A nanobody against a bacterial ADP-ribosylglycohydrolase

A protein surface made of loops and strands offers a binder a mixed chemistry. Nonpolar side chains gain from being covered, but the charges and backbone groups beside them are already served by water and need new partners if they are buried. This was the problem posed by a site on an ADP-ribosylglycohydrolase from Rhodobacterales, whose sequence here may represent a single domain. The structures and all effects on binding described below came from computational prediction, and none was measured at the bench.

The target sequence was: MSAAPGHFCPACGTPLKPFLRYPWHLCKDCRDRAVDGAGRALGFGNEGLSGGFMFRYAEDGADDDGWIPCRAVIALVDLRPVYITEARFGGVVAEPLMDRRLADLDRVHDLRRREKVAKAEPGPGPRGRPFSKG

The starting binder, a nanobody of 122 residues, was: QVQLQESGGGLVQAGGSLRLSCAASGNIYSNNVMGWYRQAPGKEREFVASITSGGSTYYADSVKGRFTISRDNAKNTVYLQMNSLKPEDTAVYYCAVLQIPRRGGSSSKLYWGQGTQVTVSS

Predicted complex (target, then binder):
Amino acid sequence: MSAAPGHFCPACGTPLKPFLRYPWHLCKDCRDRAVDGAGRALGFGNEGLSGGFMFRYAEDGADDDGWIPCRAVIALVDLRPVYITEARFGGVVAEPLMDRRLADLDRVHDLRRREKVAKAEPGPGPRGRPFSKG
Amino acid sequence: QVQLQESGGGLVQAGGSLRLSCAASGNIYSNNVMGWYRQAPGKEREFVASITSGGSTYYADSVKGRFTISRDNAKNTVYLQMNSLKPEDTAVYYCAVLQIPRRGGSSSKLYWGQGTQVTVSS
């Protein structure tokens, strides 16, 4: 499309506001349909007002201890691999998985497998991390 | 429950063609995604192509222009036409079916086939 309004969701084609840092971002609805390697539905969020990223399995219910802090996940939208992480200025962003992301998988969960990620023991939060100022 | 039957793998010379098929049987939802992954020895499983029940297609960059995914919704069968094959395409190819529930709180279900070997000789 040569005269597009800046960006379209790569999964469903809906027009989106351009993001220079995330030029291939998916819309929220398509990101929220992401699944793991067994088809389990996922949820995404930030740890607090100042940032952080976490995900959960939707089947684990509404309990707050189901959230797993990490840098990012690799998941599937329409079987296509996507990388889901914290946006630079807060919020959650998803893009098709690009090779540059595979260069550093520290604290990244590749969810394309059938096994669920084991939850860490519940705790008060990461040591040394500032609490949210809000 | 969904069962997947793959066929069409084999040995082919570089430049040749193969057509993979995967028939899904059981309780198949009207809204689903069918597709193919592959895994070469010593490498991680990688996305090849997918097609939604509405006909939208997606391809890995490494296969665009050479592979074509299609489906027959009446037979719940996905096809992968692989042309201009290269030795780098040698892998076990896995069929995948992602079942997407309409509404009602159920999770999607993702089923994988057992894989079919494709070997491309130079």
């Amino acid at each position: 499309m040569s005269a597009a309004p800046g960006h379209f969701c790569p999964a469903c084609g809906t027009p989106l506001k351009p993001f220079l840092r995330y030029p291939w971002h998916l819309c929220k609805d398509c990101r929220d349909r992401a699944v793991d390697g067994a088809g389990r539905a996922l949820g995404f969020g930030n740890e607090g007002l100042s940032g952080g990223f976490m995900f959960r399995y939707a089947e684990d219910g509404a309990d707050d201890d189901g959230w797993i802090p990490c840098r990012a996940v690799i998941a599937l939208v329409d079987l296509r691999p996507v990388y889901i992480t914290e946006a630079r200025f807060g919020g959650v962003v998803a893009e098709p998985l690009m090779d540059r992301r595979l260069a550093d998988l520290d604290r990244v969960h590749d969810l394309r497998r059938r096994e669920k990620v084991a939850k860490a023991e519940p705790g008060p939060g990461p040591r040394g991390r500032p609490f949210s100022k809000g | 429950q969904v069962q997947l039957q793959e066929s069409g793998g084999g040995l082919v010379q570089a430049g040749g063609s193969l057509r993979l098929s995967c028939a899904a049987s059981g309780n198949i939802y009207s809204n689903n995604v069918m597709g193919w992954y592959r895994q070469a020895p010593g490498k991680e499983r990688e996305f090849v192509a997918s097609i939604t029940s509405g006909g939208s297609t997606y391809y890995a960059d490494s296969v665009k222009g050479r592979f074509t995914i299609s489906r027959d919704n009446a037979k719940n069968t996905v096809y992968l036409q692989m042309n201009s094959l290269k030795p780098e395409d040698t892998a076990v190819y896995y069929c995948a079916v992602l079942q997407i529930p309409r509404r009602g709180g159920s999770s999607s279900k993702l089923y994988w086939g057992q894989g079919t070997q494709v070997t491309v000789s130079s």

Residues are numbered sequentially along each chain, without an antibody numbering scheme. In the starting model, the target's L79 lay among binder residues V33, F47, S50, A96, L98 and L110. The binder's Y37, S50, Y58 and W112 made hydrogen bonds to the target backbone at L79, D78, A11 and G37, respectively. Each trial placed one or more mutations in the template, meaning the best design up to that point, and was judged against it.

The first trial, Y58Q, was predicted to be very harmful. The tyrosine, in the binder's CDR2 loop, had made a hydrogen bond to the backbone of the target's A11, and with glutamine the model found no reliable way to dock the nanobody. Glutamine can also form hydrogen bonds, but it is shorter and more flexible, and in this setting it apparently could not stand in for the ring.

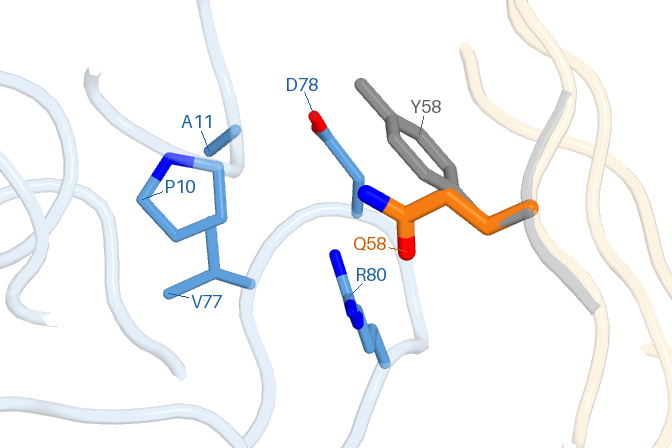
Y58Q laid onto the template's pose near target P10, A11, V77, D78 and R80, with the old side chain gray, the new one orange and target residues blue. Each close-up shows one of several predicted models, with close polar atoms joined by dashes; the text follows the consensus of the predictions, so the two can differ.

V33I+S106R was also predicted to be strongly harmful. The binder's V33, in CDR1, had rested against target D78 and L79, while S106 in CDR3 had no lasting contact. The variant's placement was uncertain. An extra methylene group may have crowded L79, although the new arginine could equally have been responsible.

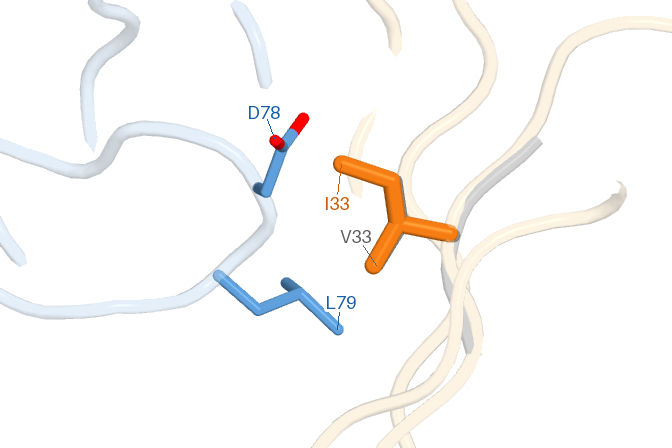
V33I laid onto the template's pose beside target D78 and L79.

The trial of S107D+L110T gave a large predicted loss. In CDR3, L110 had lain against target G37, A38 and L79, with a main-chain hydrogen bond to A38, and S107 had only grazed G39. No convincing complex remained. Threonine offers less nonpolar surface than leucine and aspartate is costly to remove from water, so either mutation could have done the damage.

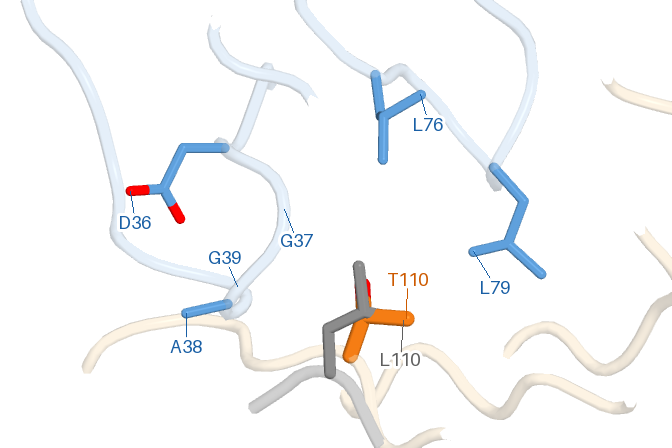
L110T laid onto the template's pose with target D36, G37, A38, G39, L76 and L79.

Y58D+S107T was predicted to do severe harm, and its binding orientation was unresolved. Aspartate is much shorter than tyrosine and, at ordinary pH, cannot donate a hydrogen bond from its side chain, so it was an unlikely replacement beside the target's A11. The contribution of threonine, near target G39, could not be separated.

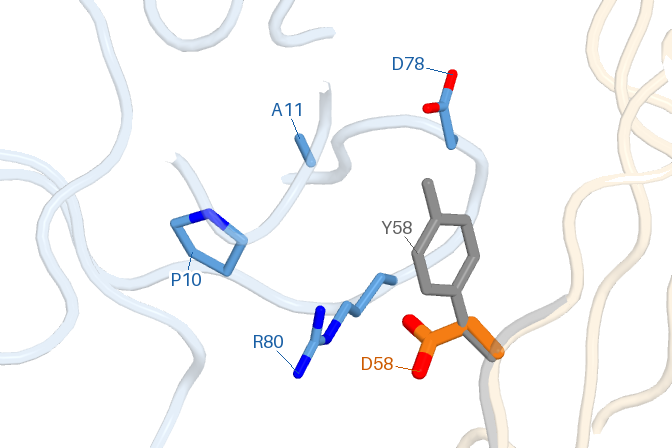
Y58D laid onto the template's pose near target P10, A11, D78 and R80.

With Y58Q+A96T+G105Y, the prediction was again very harmful. The binder's A96, at the base of CDR3, had touched target L79, and G105 had no steady partner. The model could not settle on a complex, so the added mutations had not rescued glutamine at position 58. The starting design remained the template.

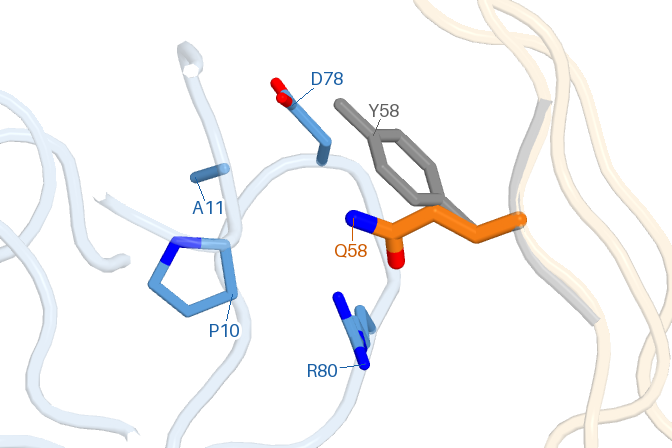
Y58Q laid onto the template's pose with target P10, A11, D78 and R80.

S56P+Y58Q+A96T was predicted to be helpful and became the new template. Where the binder's S56 had made no stable contact, proline lay against target C12. Q58 now packed against target P10, A11 and R80 and formed hydrogen bonds with R80 and the backbone of V77. T96 kept the contact with L79, while the binder's L110 loosened from G37 and A38.

Proline restricts the backbone, and it may have held CDR2 in a shape that let the glutamine amide reach its partners. That would fit the earlier losses with Y58Q, both of which came without proline. However, S56P was never tried alone, and the gain belonged to the combination.

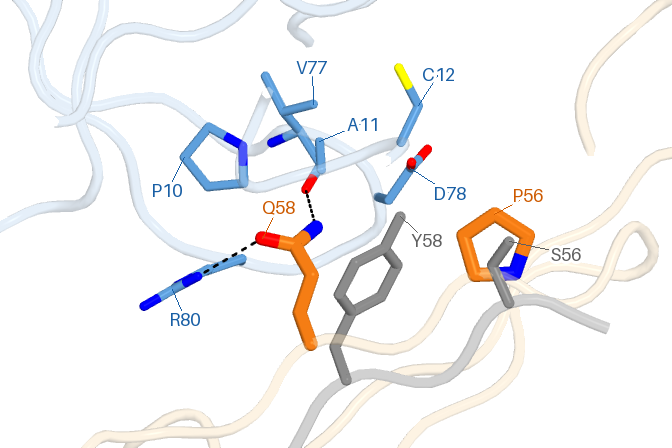
Y58Q and S56P with target P10, A11, C12, V77, D78 and R80.

Q58Y+L110I was predicted to be harmless, with no clear gain, and was not carried forward. The restored tyrosine gave up the hydrogen bonds to target V77 and R80, regained the one to A11, and lay against A11, D78 and R80. Isoleucine at binder position 110 packed on target G37, A38, G39 and L79, where leucine had been making only light contact, but the binder's L98 lost target V35. Gains and losses may have cancelled.

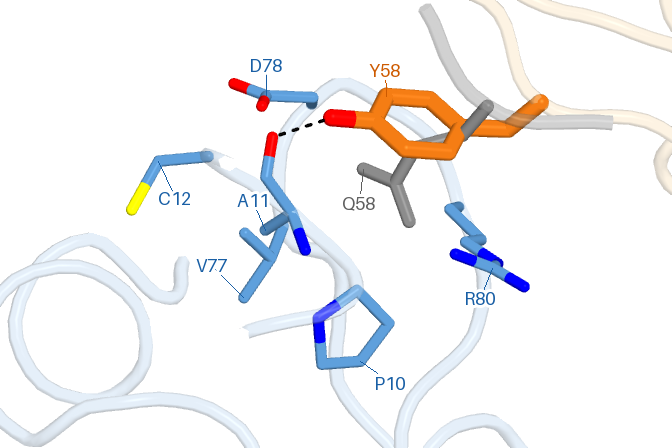
Q58Y among target P10, A11, C12, V77, D78 and R80.

The prediction for M34L+R103G was helpful, and both mutations entered the template. The contacts did not explain it: binder residue 34 only brushed target L79 before and after, and residue 103 had no steady contact in either form. Leucine may have improved the nanobody's internal packing, or glycine may have relaxed CDR3.

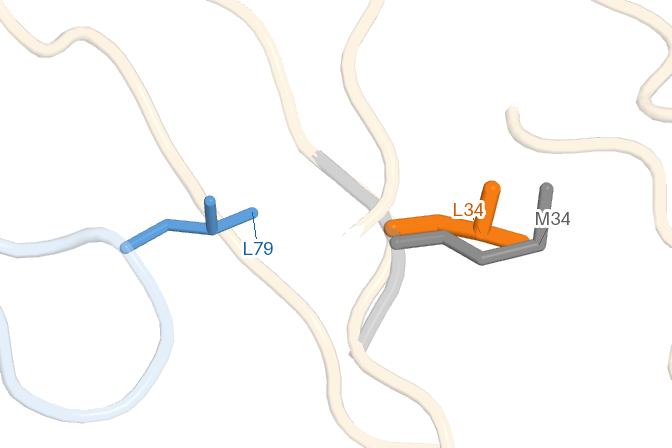
M34L near target L79.

Q58N+L110V was predicted to be highly harmful and left no dependable pose. Each mutation shortened a binder side chain by one carbon. Asparagine kept the amide but may have been unable to reach target V77 and R80, and valine had less reach toward G37, A38, L76 and L79, which leucine had touched lightly. The trial could not say which shortening mattered more.

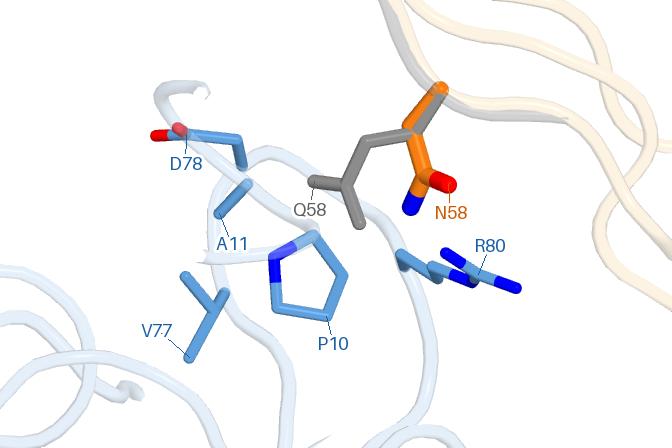
Q58N laid onto the template's pose near target P10, A11, V77, D78 and R80.

For L34W+S106L+S107D, the predicted harm was large. The nanobody shifted on the target, and L106 lay against target W67 and S132, whereas the serine had skimmed A41. Neither W34 nor D107 held a steady contact. The binder's S50 and T96 came away from target L79, and the backbone of its Y59 lost a hydrogen bond to R80. The new nonpolar contact evidently did not repay what was lost at the center of the site.

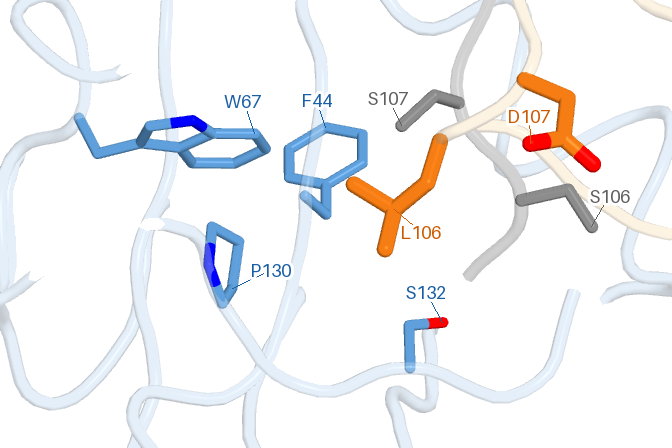
S106L and S107D, with the old binder laid onto the new pose, near target F44, W67, P130 and S132.

T96A+I100L was predicted to be harmful, though less drastically. Alanine at binder position 96 still touched target L79, while L100 lost the faint contacts that isoleucine had made with target R33 and D78. Threonine may have filled the space beside L79 more fully, but the change at 100 could also have accounted for the loss.

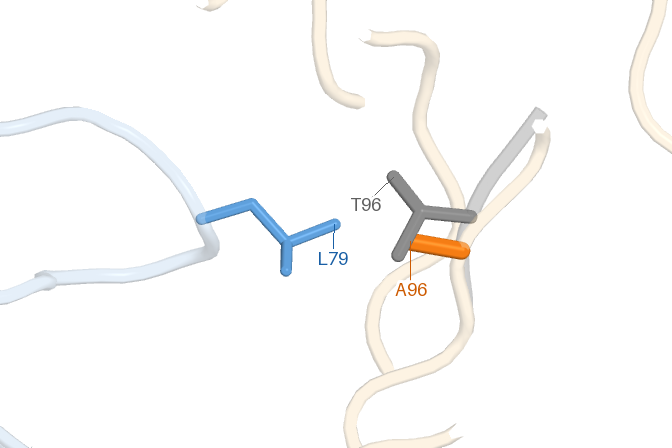
T96A beside target L79.

P56F+L98V+I100W proved very harmful in prediction, with no trustworthy docking. It removed the proline that had lain on target C12, shortened the leucine that covered target V35 and L79, and put a bulky indole near target R33 and D78. Greater loop freedom, a gap in the packing and crowding were all plausible causes.

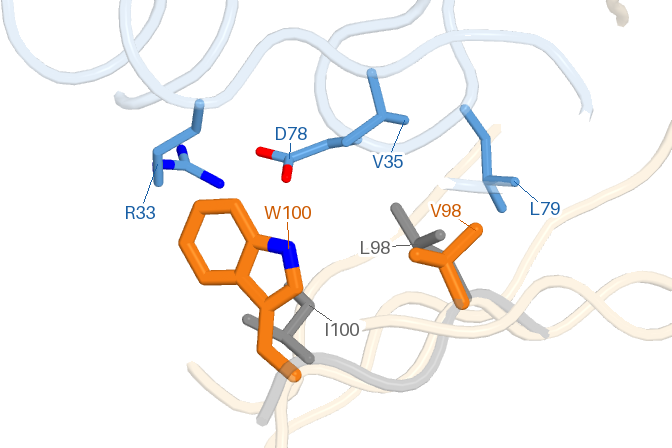
I100W and L98V laid onto the template's pose with target R33, V35, D78 and L79.

L34V+T96K+G105N likewise brought a steep predicted decline, and the complex became uncertain. Lysine was the most obvious suspect, since it put a long, charged side chain where threonine had met the nonpolar L79 of the target. The binder's L34 and G105 had only slight contacts, with target L79 and A58, but their replacement could not be excused on that ground.

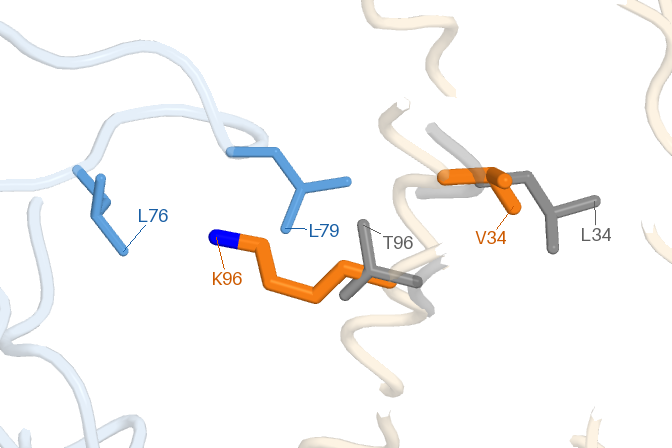
T96K and L34V laid onto the template's pose near target L76 and L79.

The double reversion L34M+Q58Y was predicted to be very harmful. It removed the glutamine that bonded to target V77 and R80 and the leucine on the fringe of L79, and the model no longer placed the binder with confidence. Both restored residues had been present in well-defined complexes, including the start, so their value seemed to depend on the surrounding sequence.

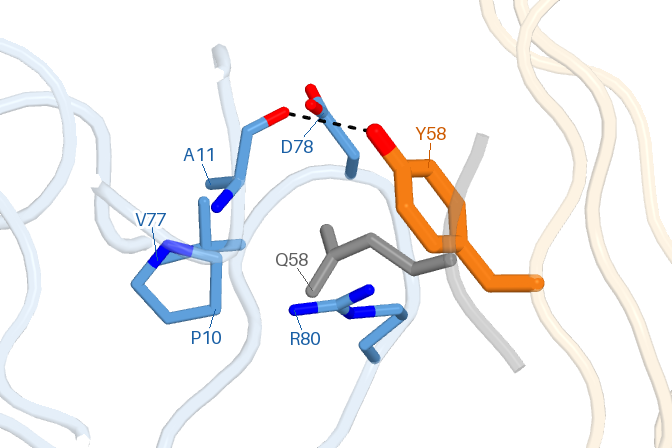
Q58Y with target P10, A11, V77, D78 and R80.

The single mutation S108D was predicted to be strongly harmful. The binder's S108 had packed on target G39 and shared a main-chain hydrogen bond with it, and the aspartate variant had no clear pose. Although the mutation left the main-chain atoms intact, such a bond draws the chains close together, which probably left little room or water for a carboxylate.

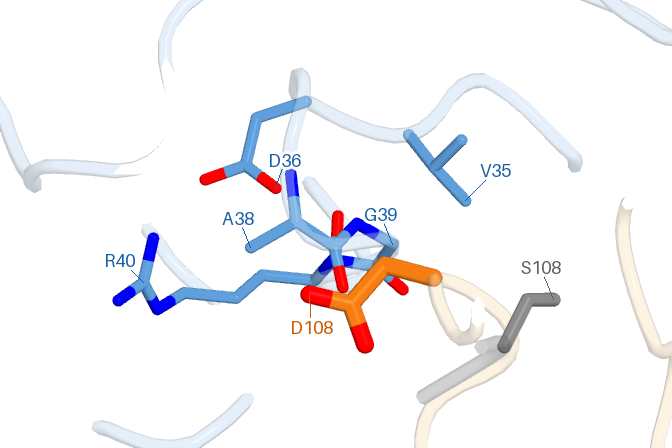
S108D laid onto the template's pose near target V35, D36, A38, G39 and R40.

S50K, also alone, caused a large predicted loss. The serine in CDR2 had made a hydrogen bond to the backbone of target D78 while lying against L79. A lysine might seem to suit a nearby aspartate, but no credible complex formed. The position probably called for a small group that fitted against the backbone.

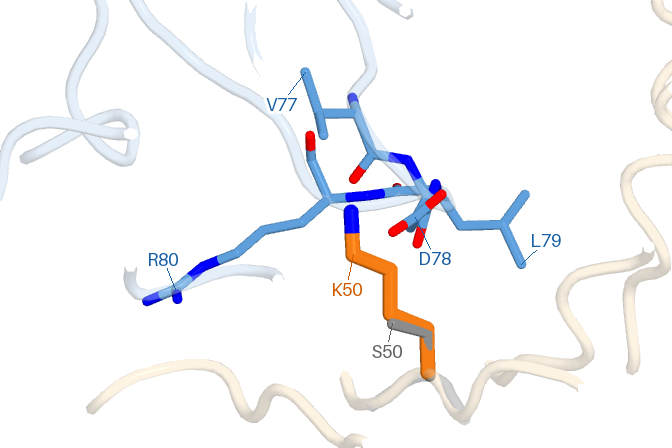
S50K laid onto the template's pose with target V77, D78, L79 and R80.

G105Y on its own was predicted to be helpful and was adopted into the template. The glycine in CDR3 had barely reached target A58, and the tyrosine had no persistent target contact, so the interface offered no direct explanation. Replacing glycine may have narrowed the range of loop conformations. The same mutation had accompanied a large loss with Y58Q+A96T, which showed how poorly a combination can report on one of its members.

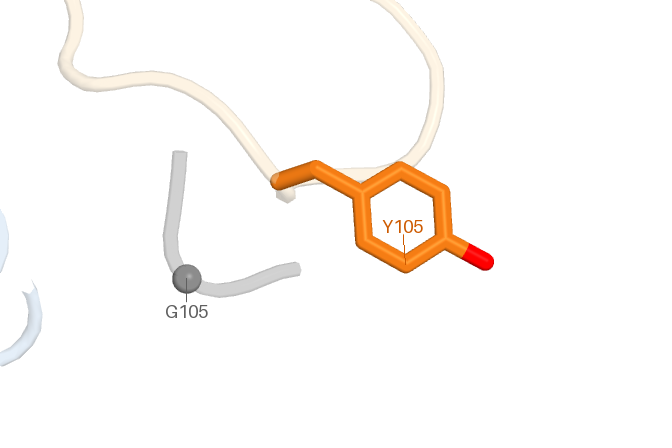
G105Y, with the old binder laid onto the new pose and no target residue close enough to be drawn.

S50D was predicted to be severely harmful, and the docking again became unreliable. Aspartate replaced the hydroxyl that had bonded to the backbone of target D78 with a negative charge beside that acidic residue and L79. Since lysine had also been harmful here, the likelier common cause was the burial of a larger, charged side chain of either sign.

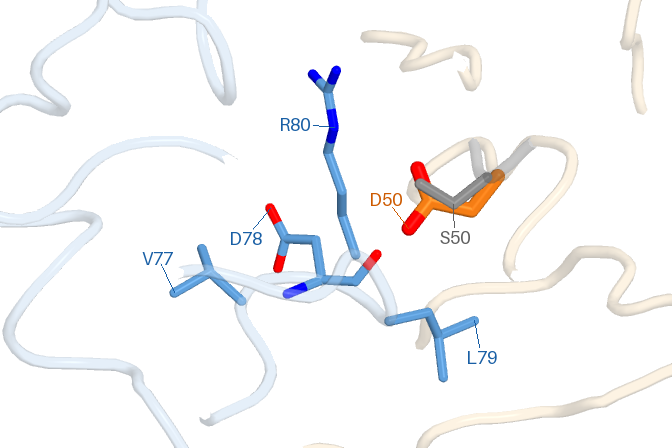
S50D laid onto the template's pose with target V77, D78, L79 and R80.

The best design overall carried M34L+S56P+Y58Q+A96T+R103G+G105Y. It was predicted to be far better than the start, with a confidently modelled interface. Its sequence was: QVQLQESGGGLVQAGGSLRLSCAASGNIYSNNVLGWYRQAPGKEREFVASITSGGPTQYADSVKGRFTISRDNAKNTVYLQMNSLKPEDTAVYYCTVLQIPRGGYSSSKLYWGQGTQVTVSS

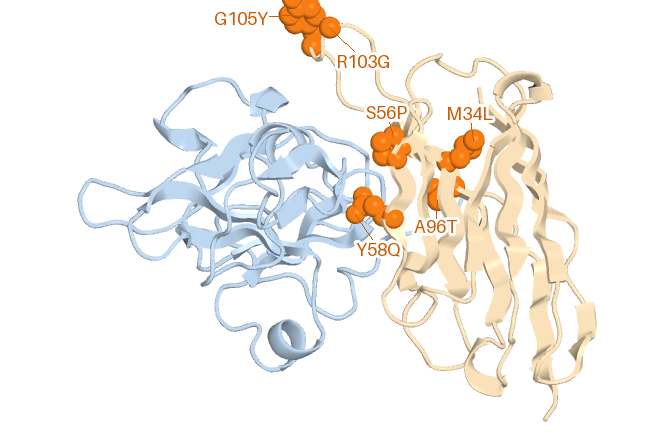
The whole final complex, with the target pale blue, the binder pale orange and the side chains that differ from the start shown as orange spheres.

The predictions favored a binder that enclosed the target's L79 with uncharged side chains, namely V33, Y37, F47, T96 and L98, and that satisfied the neighboring target backbone, with Y37 bonding to L79 and a small hydroxyl at position 50 bonding to D78. On one flank, they favored glutamine at binder position 58, reaching target V77 and R80, in company with proline at 56 against C12. On the other, they favored serine at 108 against target G39 and a leucine-sized nonpolar residue at 110 near G37. In the final model the framework added a salt bridge from E44 to target R129 and packing of R45 and W112 on target F131, although these binder positions were never varied.

The clearest things to avoid were charges at binder position 50 and aspartate at 108. Lysine at 96, aspartate at 107 and shorter side chains at 98 or 110, or shorter than glutamine at 58, were also disfavored, but only as parts of combinations. Finally, the predicted gains involving positions 34, 103 and 105 suggested that this site rewarded the shaping of the binder itself as well as the residues that touched the target.